# Substitutions in an antibody Fv against a Burkholderiales cupin

A loop histidine, in the company of other histidines and a set of hydrophobic side chains, marks the site considered here. It belongs to the target, a cupin type-2 domain-containing protein from Burkholderiales.

Target sequence: MDAARKQGQSGAVYDIVSRVRLVEERNYRVTQITMQGDQRSPWHVHTEIEDLFYITAGVLRITQHNPPETREIHAGESFSIQAKRPHFIEVADKRTVSFLLIQGYGQCDFNVVEDPNQPMTNGDT

Starting antibody Fv: VH: QVQLVESGPALVKPTQTLTLTCSFSGFSSKKWYLSISWIRQPPGKALEWLALINFYGNKFYSSSLKTRLTISKDTSKSQVVLTMTNMDPVDTATYYCARQQDDFLTSDADFALWGRGTLVTVSS VL: QPVLTQPPSASGTPGQRVTISCSGSSSIMESIDVSWYQQVPGTAPKLLIYGSFYRSSGVPDRFSGSKSATSASLAISGLQSEDEADYYCAAVDVGEGYSQVFGGGTKLTVL

The predicted pose of the binder on its target:
């Protein structure tokens, strides 16, 4: 099975191009991710684990809070998100970004939260 | 505490269109963060996934049933609606709505919260 | 035919360890998380394991999940009478769009 066949299976719950699990261990995992265009994660938080991003192609924009911070991470660069910090990720330039996501050490959780700057309502935003 | 409740039960004749509503409560301040699937279970048989409407409003359907299914979300009513056309006796099943608990980048099929289910009977 | 294959039944006595397998095509099992559900007859399914390994909130640590390239397993150690139920695995069929699939189910009997 090659990567081209897997690209059509990505993001059933959340819209992304592809997601390929490279390493799966009880307390640690590595996933290869490709996103494009206007794709982004919701605002969320992990209670225990850290996210380590290593960008393989393109530019990923990461926005955090507590405190507020926005970073653009380029190919060959890495960036980590500490546990308990609200954040989301997006494609920086509406093109394509590919990266490794290393998550650990511990049990991974995913807690969607309201945008700390603009709480959601019964519409878009 | 978040709760999901399916409409019904329903009795439907062959060829008619089924409409099911999943009502949710206990999360009015965060209702935009829900990804909801429909799953059915014929009597004595396995669970079968039907459709998903995700957090962003994107819709996904079982490949074998996609021409018969439509899923939509009405956030003003805190509801997700499934319609299934051209019902047949083989579609008799308990229908569940379920909230997907997803690790955005690493999980695909985590049905963390289920409704109690609703019986749909298709007979002439 | 279910796309994911489980044994139709399993059994054990209290205190034993029981495993339930879930196998599927390479398009399902490659790089895809498996989840496990417990269904007591007459009730809705309950999520036990997500991400192939992680216990859902409130699930006892005697339930554990594992995964290889071609299969996944649910293990129940210290088997108890209340573990008698139907068990389902679920995953995404990567070869056919975004379809999510369940195994055929395993009826666990506690003797």
């Amino acid at each position: 099975m090659d990567a081209a066949r897997k690209q059509g299976q990505s993001g059933a719950v959340y819209d992304i191009v592809s997601r390929v699990r490279l390493v799966e261990e009880r307390n640690y995992r590595v996933t290869q991710i490709t996103m494009q265009g206007d794709q982004r994660s919701p605002w969320h938080v992990h209670t225990e684990i850290e996210d380590l991003f290593y960008i393989t192609a393109g530019v990923l924009r990461i926005t955090q809070h507590n405190p507020p911070e926005t970073r653009e991470i380029h190919a060959g660069e890495s960036f980590s998100i500490q546990a308990k910090r609200p954040h989301f990720i997006e494609v920086a330039d509406k093109r394509t970004v590919s990266f490794l996501l290393i998550q650990g050490y511990g049990q991974c959780d995913f807690n969607v939260v309201e945008d700390p700057n603009q709480p959601m309502t019964n519409g878009d935003t | 505490q978040v709760q999901l409740v399916e409409s019904g039960p329903a009795l439907v004749k062959p060829t008619q269109t089924l409409t099911l509503t999943c009502s949710f409560s206990g999360f009015s301040s965060k209702k935009w963060y829900l990804s909801i699937s429909w799953i059915r279970q014929p009597p004595g048989k396995a669970l079968e996934w039907l459709a998903l409407i995700n957090f962003y409003g994107n819709k996904f359907y079982s490949s074998s049933l996609k021409t018969r299914l439509t899923i939509s979300k009405d956030t003003s009513k805190s509801q997700v609606v499934l319609t299934m056309t051209n019902m047949d006796p083989v579609d008799t099943a308990t229908y569940y709505c379920a909230r997907q608990q997803d690790d955005f980048l690493t999980s695909d099929a985590d049905f963390a919260l289920w409704g109690r289910g609703t019986l749909v009977t298709v007979s002439s | 035919q279910p796309v994911l294959t489980q044994p139709p039944s399993a059994s054990g006595t209290p205190g034993q360890r029981v495993t339930i397998s879930c196998s599927g095509s390479s398009s399902i099992m490659e790089s895809i998380d498996v989840s496990w559900y417990q269904q007591v007859p007459g009730t809705a399914p309950k999520l036990l394991i997500y991400g192939s390994f992680y216990r859902s909130s409130g699930v006892p640590d005697r339930f554990s999940g594992s995964k290889s390239a071609t299969s996944a397993s649910l293990a129940i150690s210290g088997l108890q009478s209340e573990d008698e139920a139907d068990y389902y695995c679920a995953a995404v069929d990567v070869g056919e769009g975004y379809s999510q699939v369940f195994g055929g189910g395993t009826k666990l009997t506690v003797l």

That histidine is target His44. Numbering runs sequentially along each chain and follows no antibody scheme. Every structure and outcome here is computed by a prediction model, and none is measured. The starting Fv, which the model cannot place reliably on the target, serves as the first working design.

## Heavy-chain Leu52Met + light-chain Tyr54Phe

This variant is disfavored by the calculation and is set aside. Both substitutions are conservative: methionine replaces a branched hydrophobic side chain in CDR-H2 with a flexible one, and phenylalanine removes a hydroxyl from CDR-L2. Neither design has a dependable pose, so contacts cannot explain the difference.

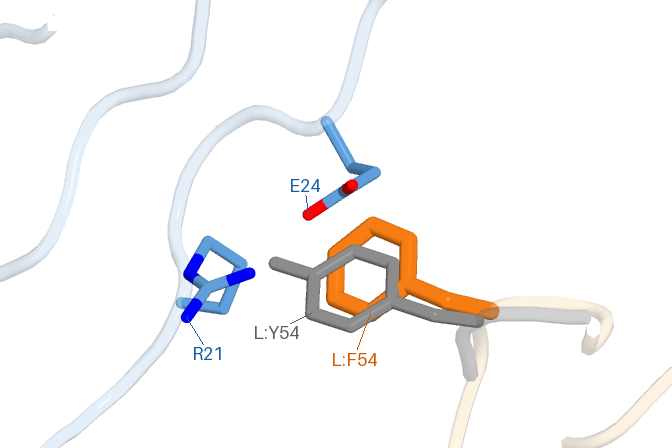
Light-chain Tyr54Phe near target Arg21 and Glu24, with the old binder overlaid on the new pose, the old side chain gray, the new one orange and target residues blue. Each close-up shows one of several predicted models, with close polar atoms joined by dashes; a bond that most other predictions lack is treated as absent in the text.

## Heavy-chain Ser29Thr + Asp103Glu

The pair is predicted to diminish binding, and the starting Fv remains the working design. Each side chain grows by a carbon, one in CDR-H1 and one in CDR-H3, while keeping its hydroxyl or its charge. The placement is still uncertain and offers no structural explanation.

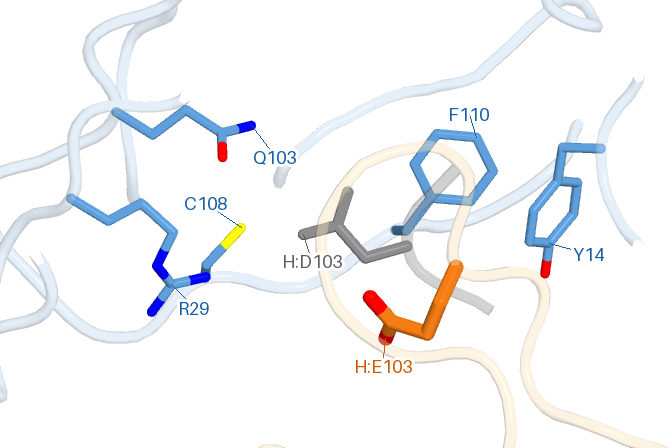
Heavy-chain Asp103Glu with target Tyr14, Arg29, Gln103, Cys108 and Phe110.

## Heavy-chain Asn58Lys + Asp102Tyr + Leu105Tyr

By the model, this variant is more likely to bind, and it becomes the working design. A definite pose now emerges. In CDR-H3, Tyr105 lies against target Ile33, Ile89, Leu101 and Phe110. Heavy-chain Tyr102 hydrogen-bonds to the backbone of target Ala12 and rests against that residue, Pro42, Phe110 and Val112. Lys58 in CDR-H2 only grazes target Ser10.

Broad aromatic rings suit such nonpolar surfaces, so the tyrosines are plausible contributors, although this variant isolates none of its substitutions.

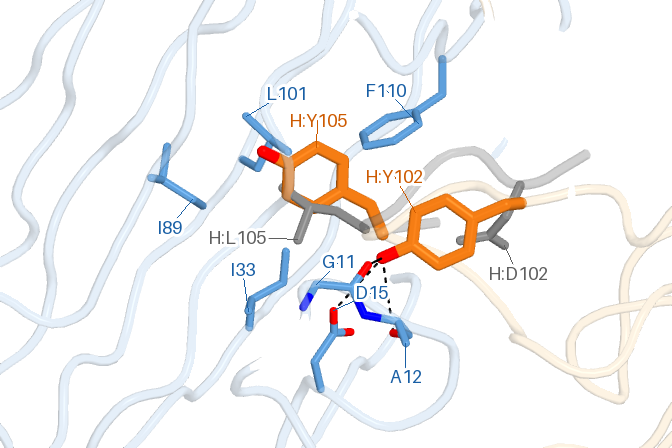
Heavy-chain Leu105Tyr + Asp102Tyr among target Ala12, Ile33, Ile89, Leu101 and Phe110.

## Light-chain Tyr54Ser

The modelled interface improves, and the serine is carried forward. The old CDR-L2 tyrosine leans on target Glu24, whereas serine hydrogen-bonds to both target Arg21 and Glu24. A small polar residue seems to fit this charged patch better than a ring.

The pose also moves, which may contribute. Heavy-chain Tyr33 gains a backbone-to-backbone hydrogen bond with target Val112, and heavy-chain Phe104 exchanges target Ile16 for Val17.

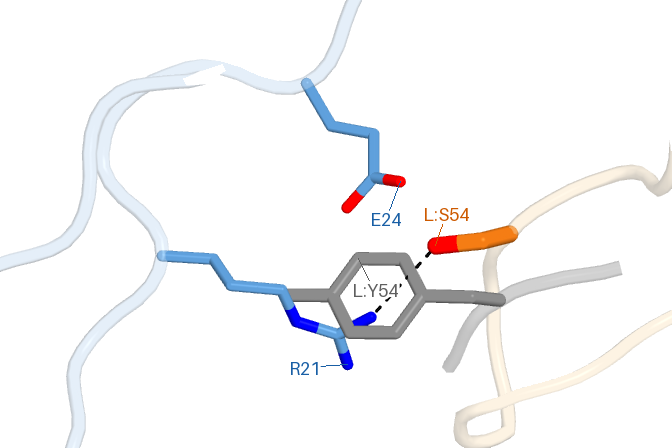
Light-chain Tyr54Ser beside target Arg21 and Glu24.

## Heavy-chain Phe104Leu

This variant is expected to be a much weaker binder and is dropped. Phe104, in CDR-H3, nestles among target Val17, Met35, Arg40, Ser41, Ile89 and Phe110. With leucine, the model no longer settles on a pose. Because nothing else changes, hydrophobicity alone appears insufficient here: the site probably needs the size and flat shape of the ring.

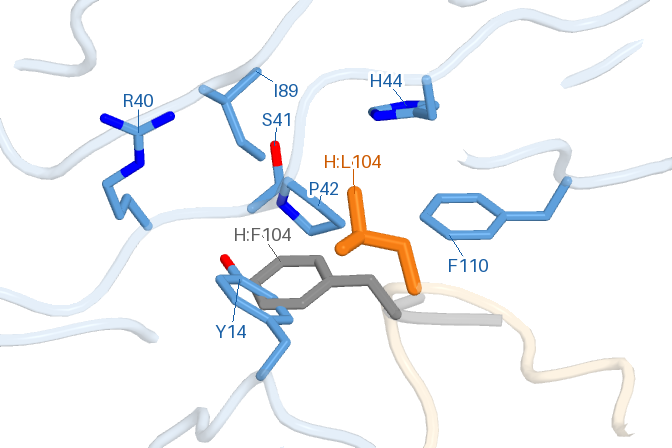
Heavy-chain Phe104Leu with target Arg40, Ser41, Pro42, Ile89 and Phe110.

## Heavy-chain Trp32Pro + Ala109Ile

Together these substitutions are predicted to boost binding, and both are kept. Trp32 in CDR-H1 contacts target Val45, Thr47, Asn111 and Val113, while proline has no lasting partner. In CDR-H3, Ile109 reaches target Tyr14, where alanine makes no stable contact.

As the Fv shifts, heavy-chain Ser35 gains a hydrogen bond to target Tyr14, and heavy-chain Tyr102 gains one to the backbone of target Asp15. The bonds from heavy-chain Tyr33 to target Val112 and from light-chain Ser54 to target Glu24 disappear. Neither substitution can take sole credit, but even a well-packed tryptophan can prove expendable.

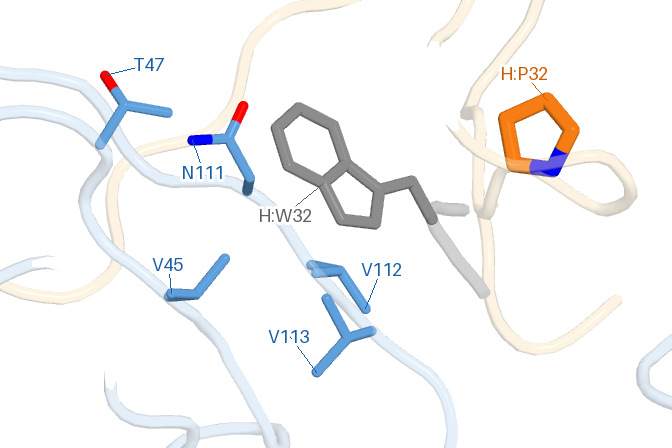
Heavy-chain Trp32Pro near target Val45, Thr47, Asn111, Val112 and Val113.

## Heavy-chain Tyr56Trp

Predicted binding is essentially unchanged, so the working design keeps its tyrosine. That CDR-H2 residue lies against target Val13. Tryptophan instead meets target Pro42 and makes a backbone hydrogen bond to target Thr125, apparently an even trade.

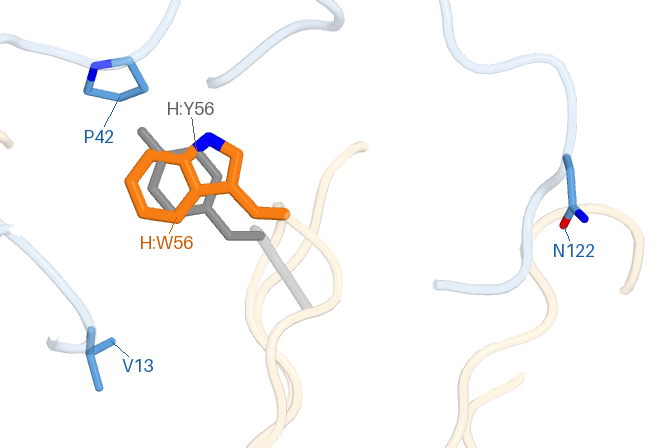
Heavy-chain Tyr56Trp with target Val13, Pro42 and Asn122.

## Heavy-chain Tyr102Glu

The modelled interface deteriorates, and tyrosine stays. Its ring spans target Tyr14, Pro42 and Phe110, and the residue hydrogen-bonds to the backbone of target Asp15. Glutamate retains only the Tyr14 contact.

The shifted pose adds a hydrogen bond from heavy-chain Asn54 to the backbone of target Ala12 but loses the one from heavy-chain Ser35 to target Tyr14. A carboxylate is costly to remove from water and is probably a poor replacement for a ring on this largely nonpolar surface.

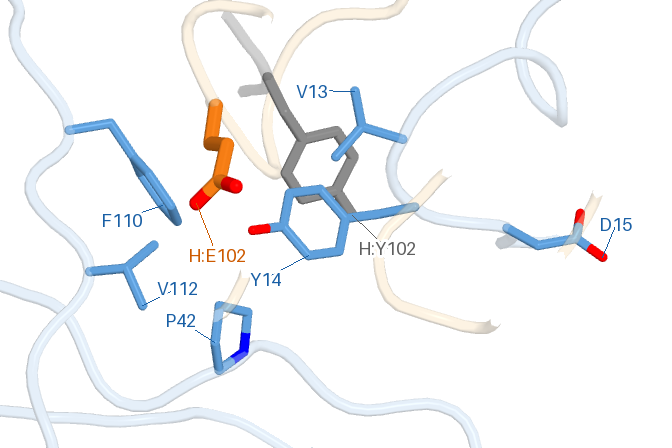
Heavy-chain Tyr102Glu among target Tyr14, Asp15, Pro42 and Phe110.

## Heavy-chain Leu52Gln + light-chain Val94Asn

The model finds this variant less likely to bind, and neither substitution is retained. The original residues, in CDR-H2 and CDR-L3, have no persistent target contacts. The glutamine just brushes target Gln9, and the asparagine skims target Arg5, Lys6 and Gln7.

The pose moves, and heavy-chain Ser35 and Gln100 lose their hydrogen bonds to target Tyr14, while heavy-chain Tyr56 and Phe104 gain contact with it. This mixed exchange gives no clear cause for the result.

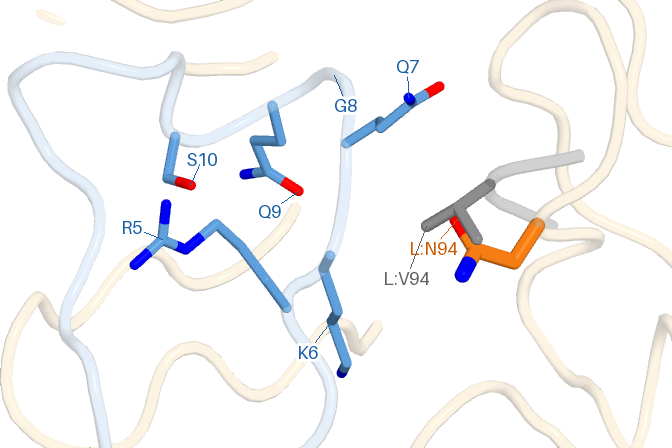
Light-chain Val94Asn alongside the target stretch from Arg5 to Ser10.

## Heavy-chain Tyr105Gln + light-chain Ser31Pro

The calculation strongly disfavors this pair, leaving the working design as it is. Heavy-chain Tyr105 fills a pocket formed by target Ile33, His44, His46, Phe53, Ile89, Leu101 and Phe110, and hydrogen-bonds to His44. The variant has no reliable placement.

Glutamine can form hydrogen bonds but lacks the ring's nonpolar surface, which is a likely explanation. Light-chain Ser31 has no regular target partner, though proline could also alter the shape of CDR-L1.

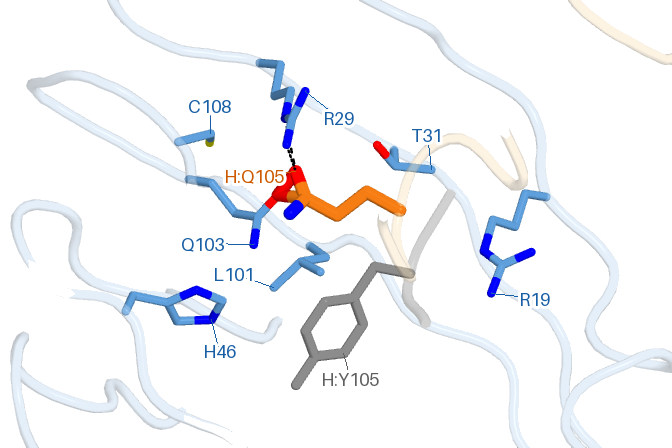
Heavy-chain Tyr105Gln with target Arg19, Arg29, Thr31, His46 and Leu101.

## Heavy-chain Tyr105Met + light-chain Ser54Thr

These substitutions are predicted to diminish binding sharply and are discarded. In a shifted pose, methionine still reaches target Ile33, Ile89 and Leu101, but it loses the pocket's histidines and phenylalanines, along with the hydrogen bond to His44. Light-chain Thr54 stays against target Glu24 without serine's hydrogen bond to Arg21.

Partial hydrophobic filling of the pocket seems inadequate, although the light-chain substitution may share the blame.

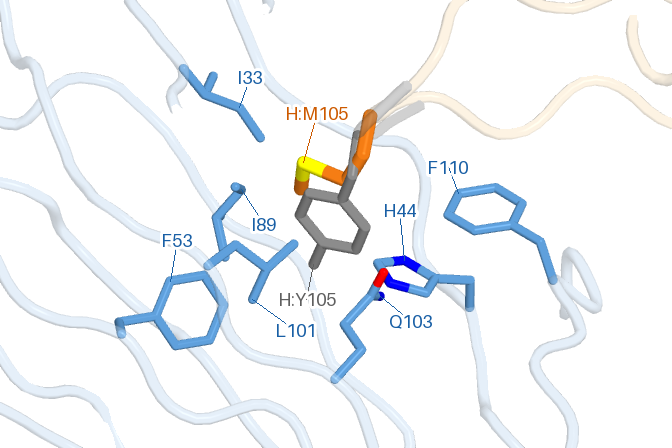
Heavy-chain Tyr105Met among target Ile33, His44, Phe53, Ile89, Leu101 and Phe110.

## Heavy-chain Asp103Tyr + light-chain Ser31Glu

This variant is far less likely to bind, by the model, and is not adopted. Asp103 in CDR-H3 forms a salt bridge with target Arg29 and touches target Phe110. Tyrosine cannot supply that charge, and the pose becomes uncertain. Losing the salt bridge is a reasonable explanation, but the new charge at light-chain position 31, which otherwise has no steady partner, could also matter.

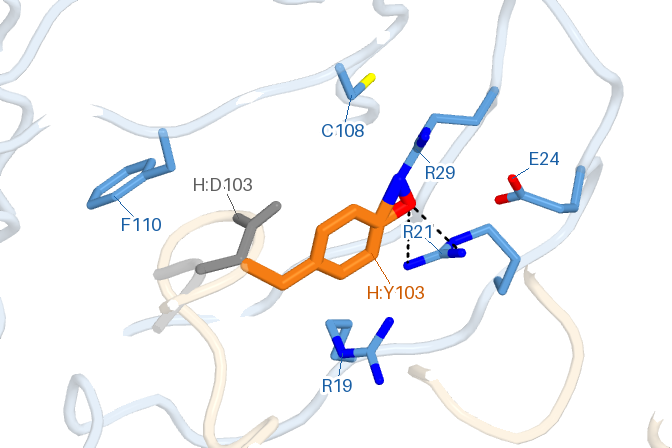
Heavy-chain Asp103Tyr near target Arg19, Arg21, Arg29 and Phe110.

## Light-chain Ser31Asn + Asp33Gly

A stronger binder is expected, and both CDR-L1 substitutions enter the working design. Unlike the serine, Asn31 engages the target, through a backbone hydrogen bond to Arg21. Light-chain Gly33 gives up aspartate's salt bridge with target Arg19 and only grazes Arg21.

In the adjusted pose, heavy-chain Tyr102 hydrogen-bonds to target Arg19. Heavy-chain Tyr56 and Phe104 meet target Tyr14, which loses its hydrogen bonds from heavy-chain Ser35 and Gln100. The salt bridge may be dispensable because its arginine finds another partner.

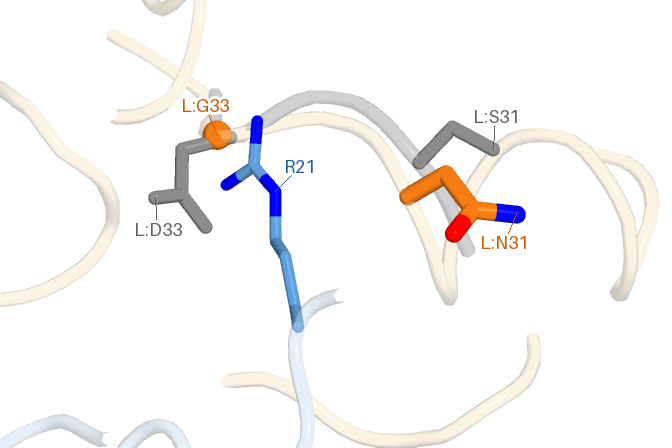
Light-chain Ser31Asn + Asp33Gly beside target Arg21, with the old binder overlaid on the new pose.

## Heavy-chain Gly57Asp + light-chain Glu30Arg + Ile32Tyr + Val92Ser

The calculation favors this combination, which becomes the working design. Heavy-chain position 57 in CDR-H2 and light-chain position 92 in CDR-L3 lack stable target contacts before and after. In CDR-L1, Arg30 and Tyr32 brush target Arg21 as their predecessors do, and Arg30 also skims target Glu24.

Heavy-chain Tyr56 loses contact with target Val13, and heavy-chain Ser107 loses a hydrogen bond to target Arg19. These contacts do not account for the gain.

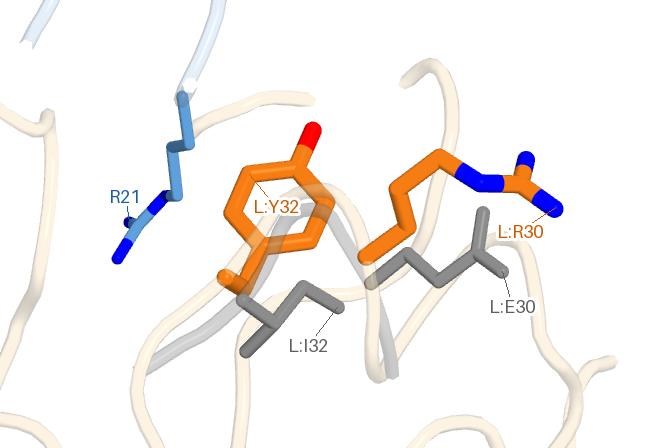
Light-chain Ile32Tyr + Glu30Arg next to target Arg21.

## Heavy-chain Ser29Leu + Lys58Ile + Tyr105Trp + Asp108Trp

The modelled interface deteriorates severely, and the variant is rejected. In the working design, heavy-chain Ser29 and Lys58 make only glancing contact with target Glu114 and Ala12, respectively. In CDR-H3, however, Tyr105 occupies the pocket at target His44, and Asp108 forms a salt bridge with target Arg21.

No dependable pose survives the substitutions. Tryptophan may be too bulky for the pocket and cannot replace aspartate's charge, but these effects are not separated here.

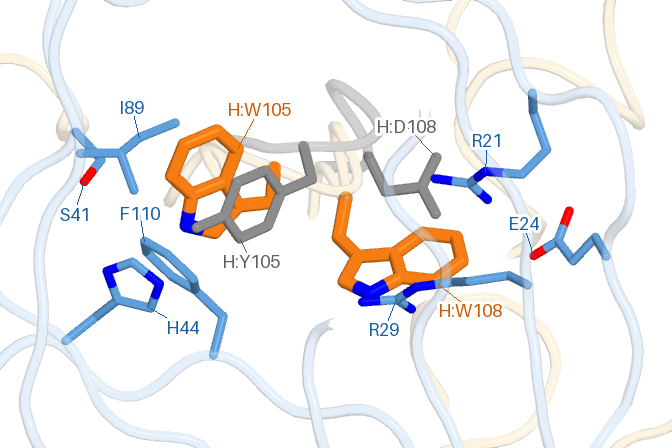
Heavy-chain Tyr105Trp + Asp108Trp with target Arg21, Arg29, His44, Ile89 and Phe110.

## What this target wants from a binder

The best design overall is the one produced by heavy-chain Gly57Asp + light-chain Glu30Arg + Ile32Tyr + Val92Ser. It also inherits heavy-chain Trp32Pro + Asn58Lys + Asp102Tyr + Leu105Tyr + Ala109Ile and light-chain Ser31Asn + Asp33Gly + Tyr54Ser. The model places it confidently, and it is expected to be a far stronger binder than the starting Fv.

Final design: VH: QVQLVESGPALVKPTQTLTLTCSFSGFSSKKPYLSISWIRQPPGKALEWLALINFYDKKFYSSSLKTRLTISKDTSKSQVVLTMTNMDPVDTATYYCARQQYDFYTSDIDFALWGRGTLVTVSS VL: QPVLTQPPSASGTPGQRVTISCSGSSSIMRNYGVSWYQQVPGTAPKLLIYGSFSRSSGVPDRFSGSKSATSASLAISGLQSEDEADYYCAASDVGEGYSQVFGGGTKLTVL

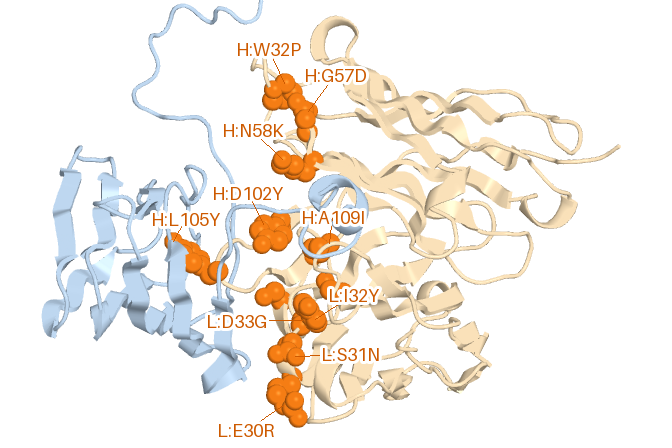
The whole final complex, with the target pale blue, the binder pale orange and side chains that differ from the start as orange spheres.

The predictions favor an interface built on aromatic residues in CDR-H3. Heavy-chain Tyr105 offers a ring to target Ile33, Ile89, Leu101 and Phe110, and a hydrogen bond to His44. Heavy-chain Phe104 covers target Met35, Arg40, Ser41, Pro42 and Phe110, while heavy-chain Tyr102 hydrogen-bonds to target Arg19. Single substitutions support the rings at 102 and 104, whereas the case for Tyr105 rests on combined ones.

Around this core, the predictions favor acidic residues facing target arginines: heavy-chain Asp103 with Arg29 and heavy-chain Asp108 with Arg21. They also prefer a small polar serine to tyrosine at light-chain position 54, which ends up hydrogen-bonded to the backbone of target Cys108.

By the model, the things to avoid are leucine at heavy-chain 104, glutamate at heavy-chain 102, and combinations that replace heavy-chain Tyr105 or either of those aspartates. CDR-H1 and CDR-L1 appear to leave more room for change.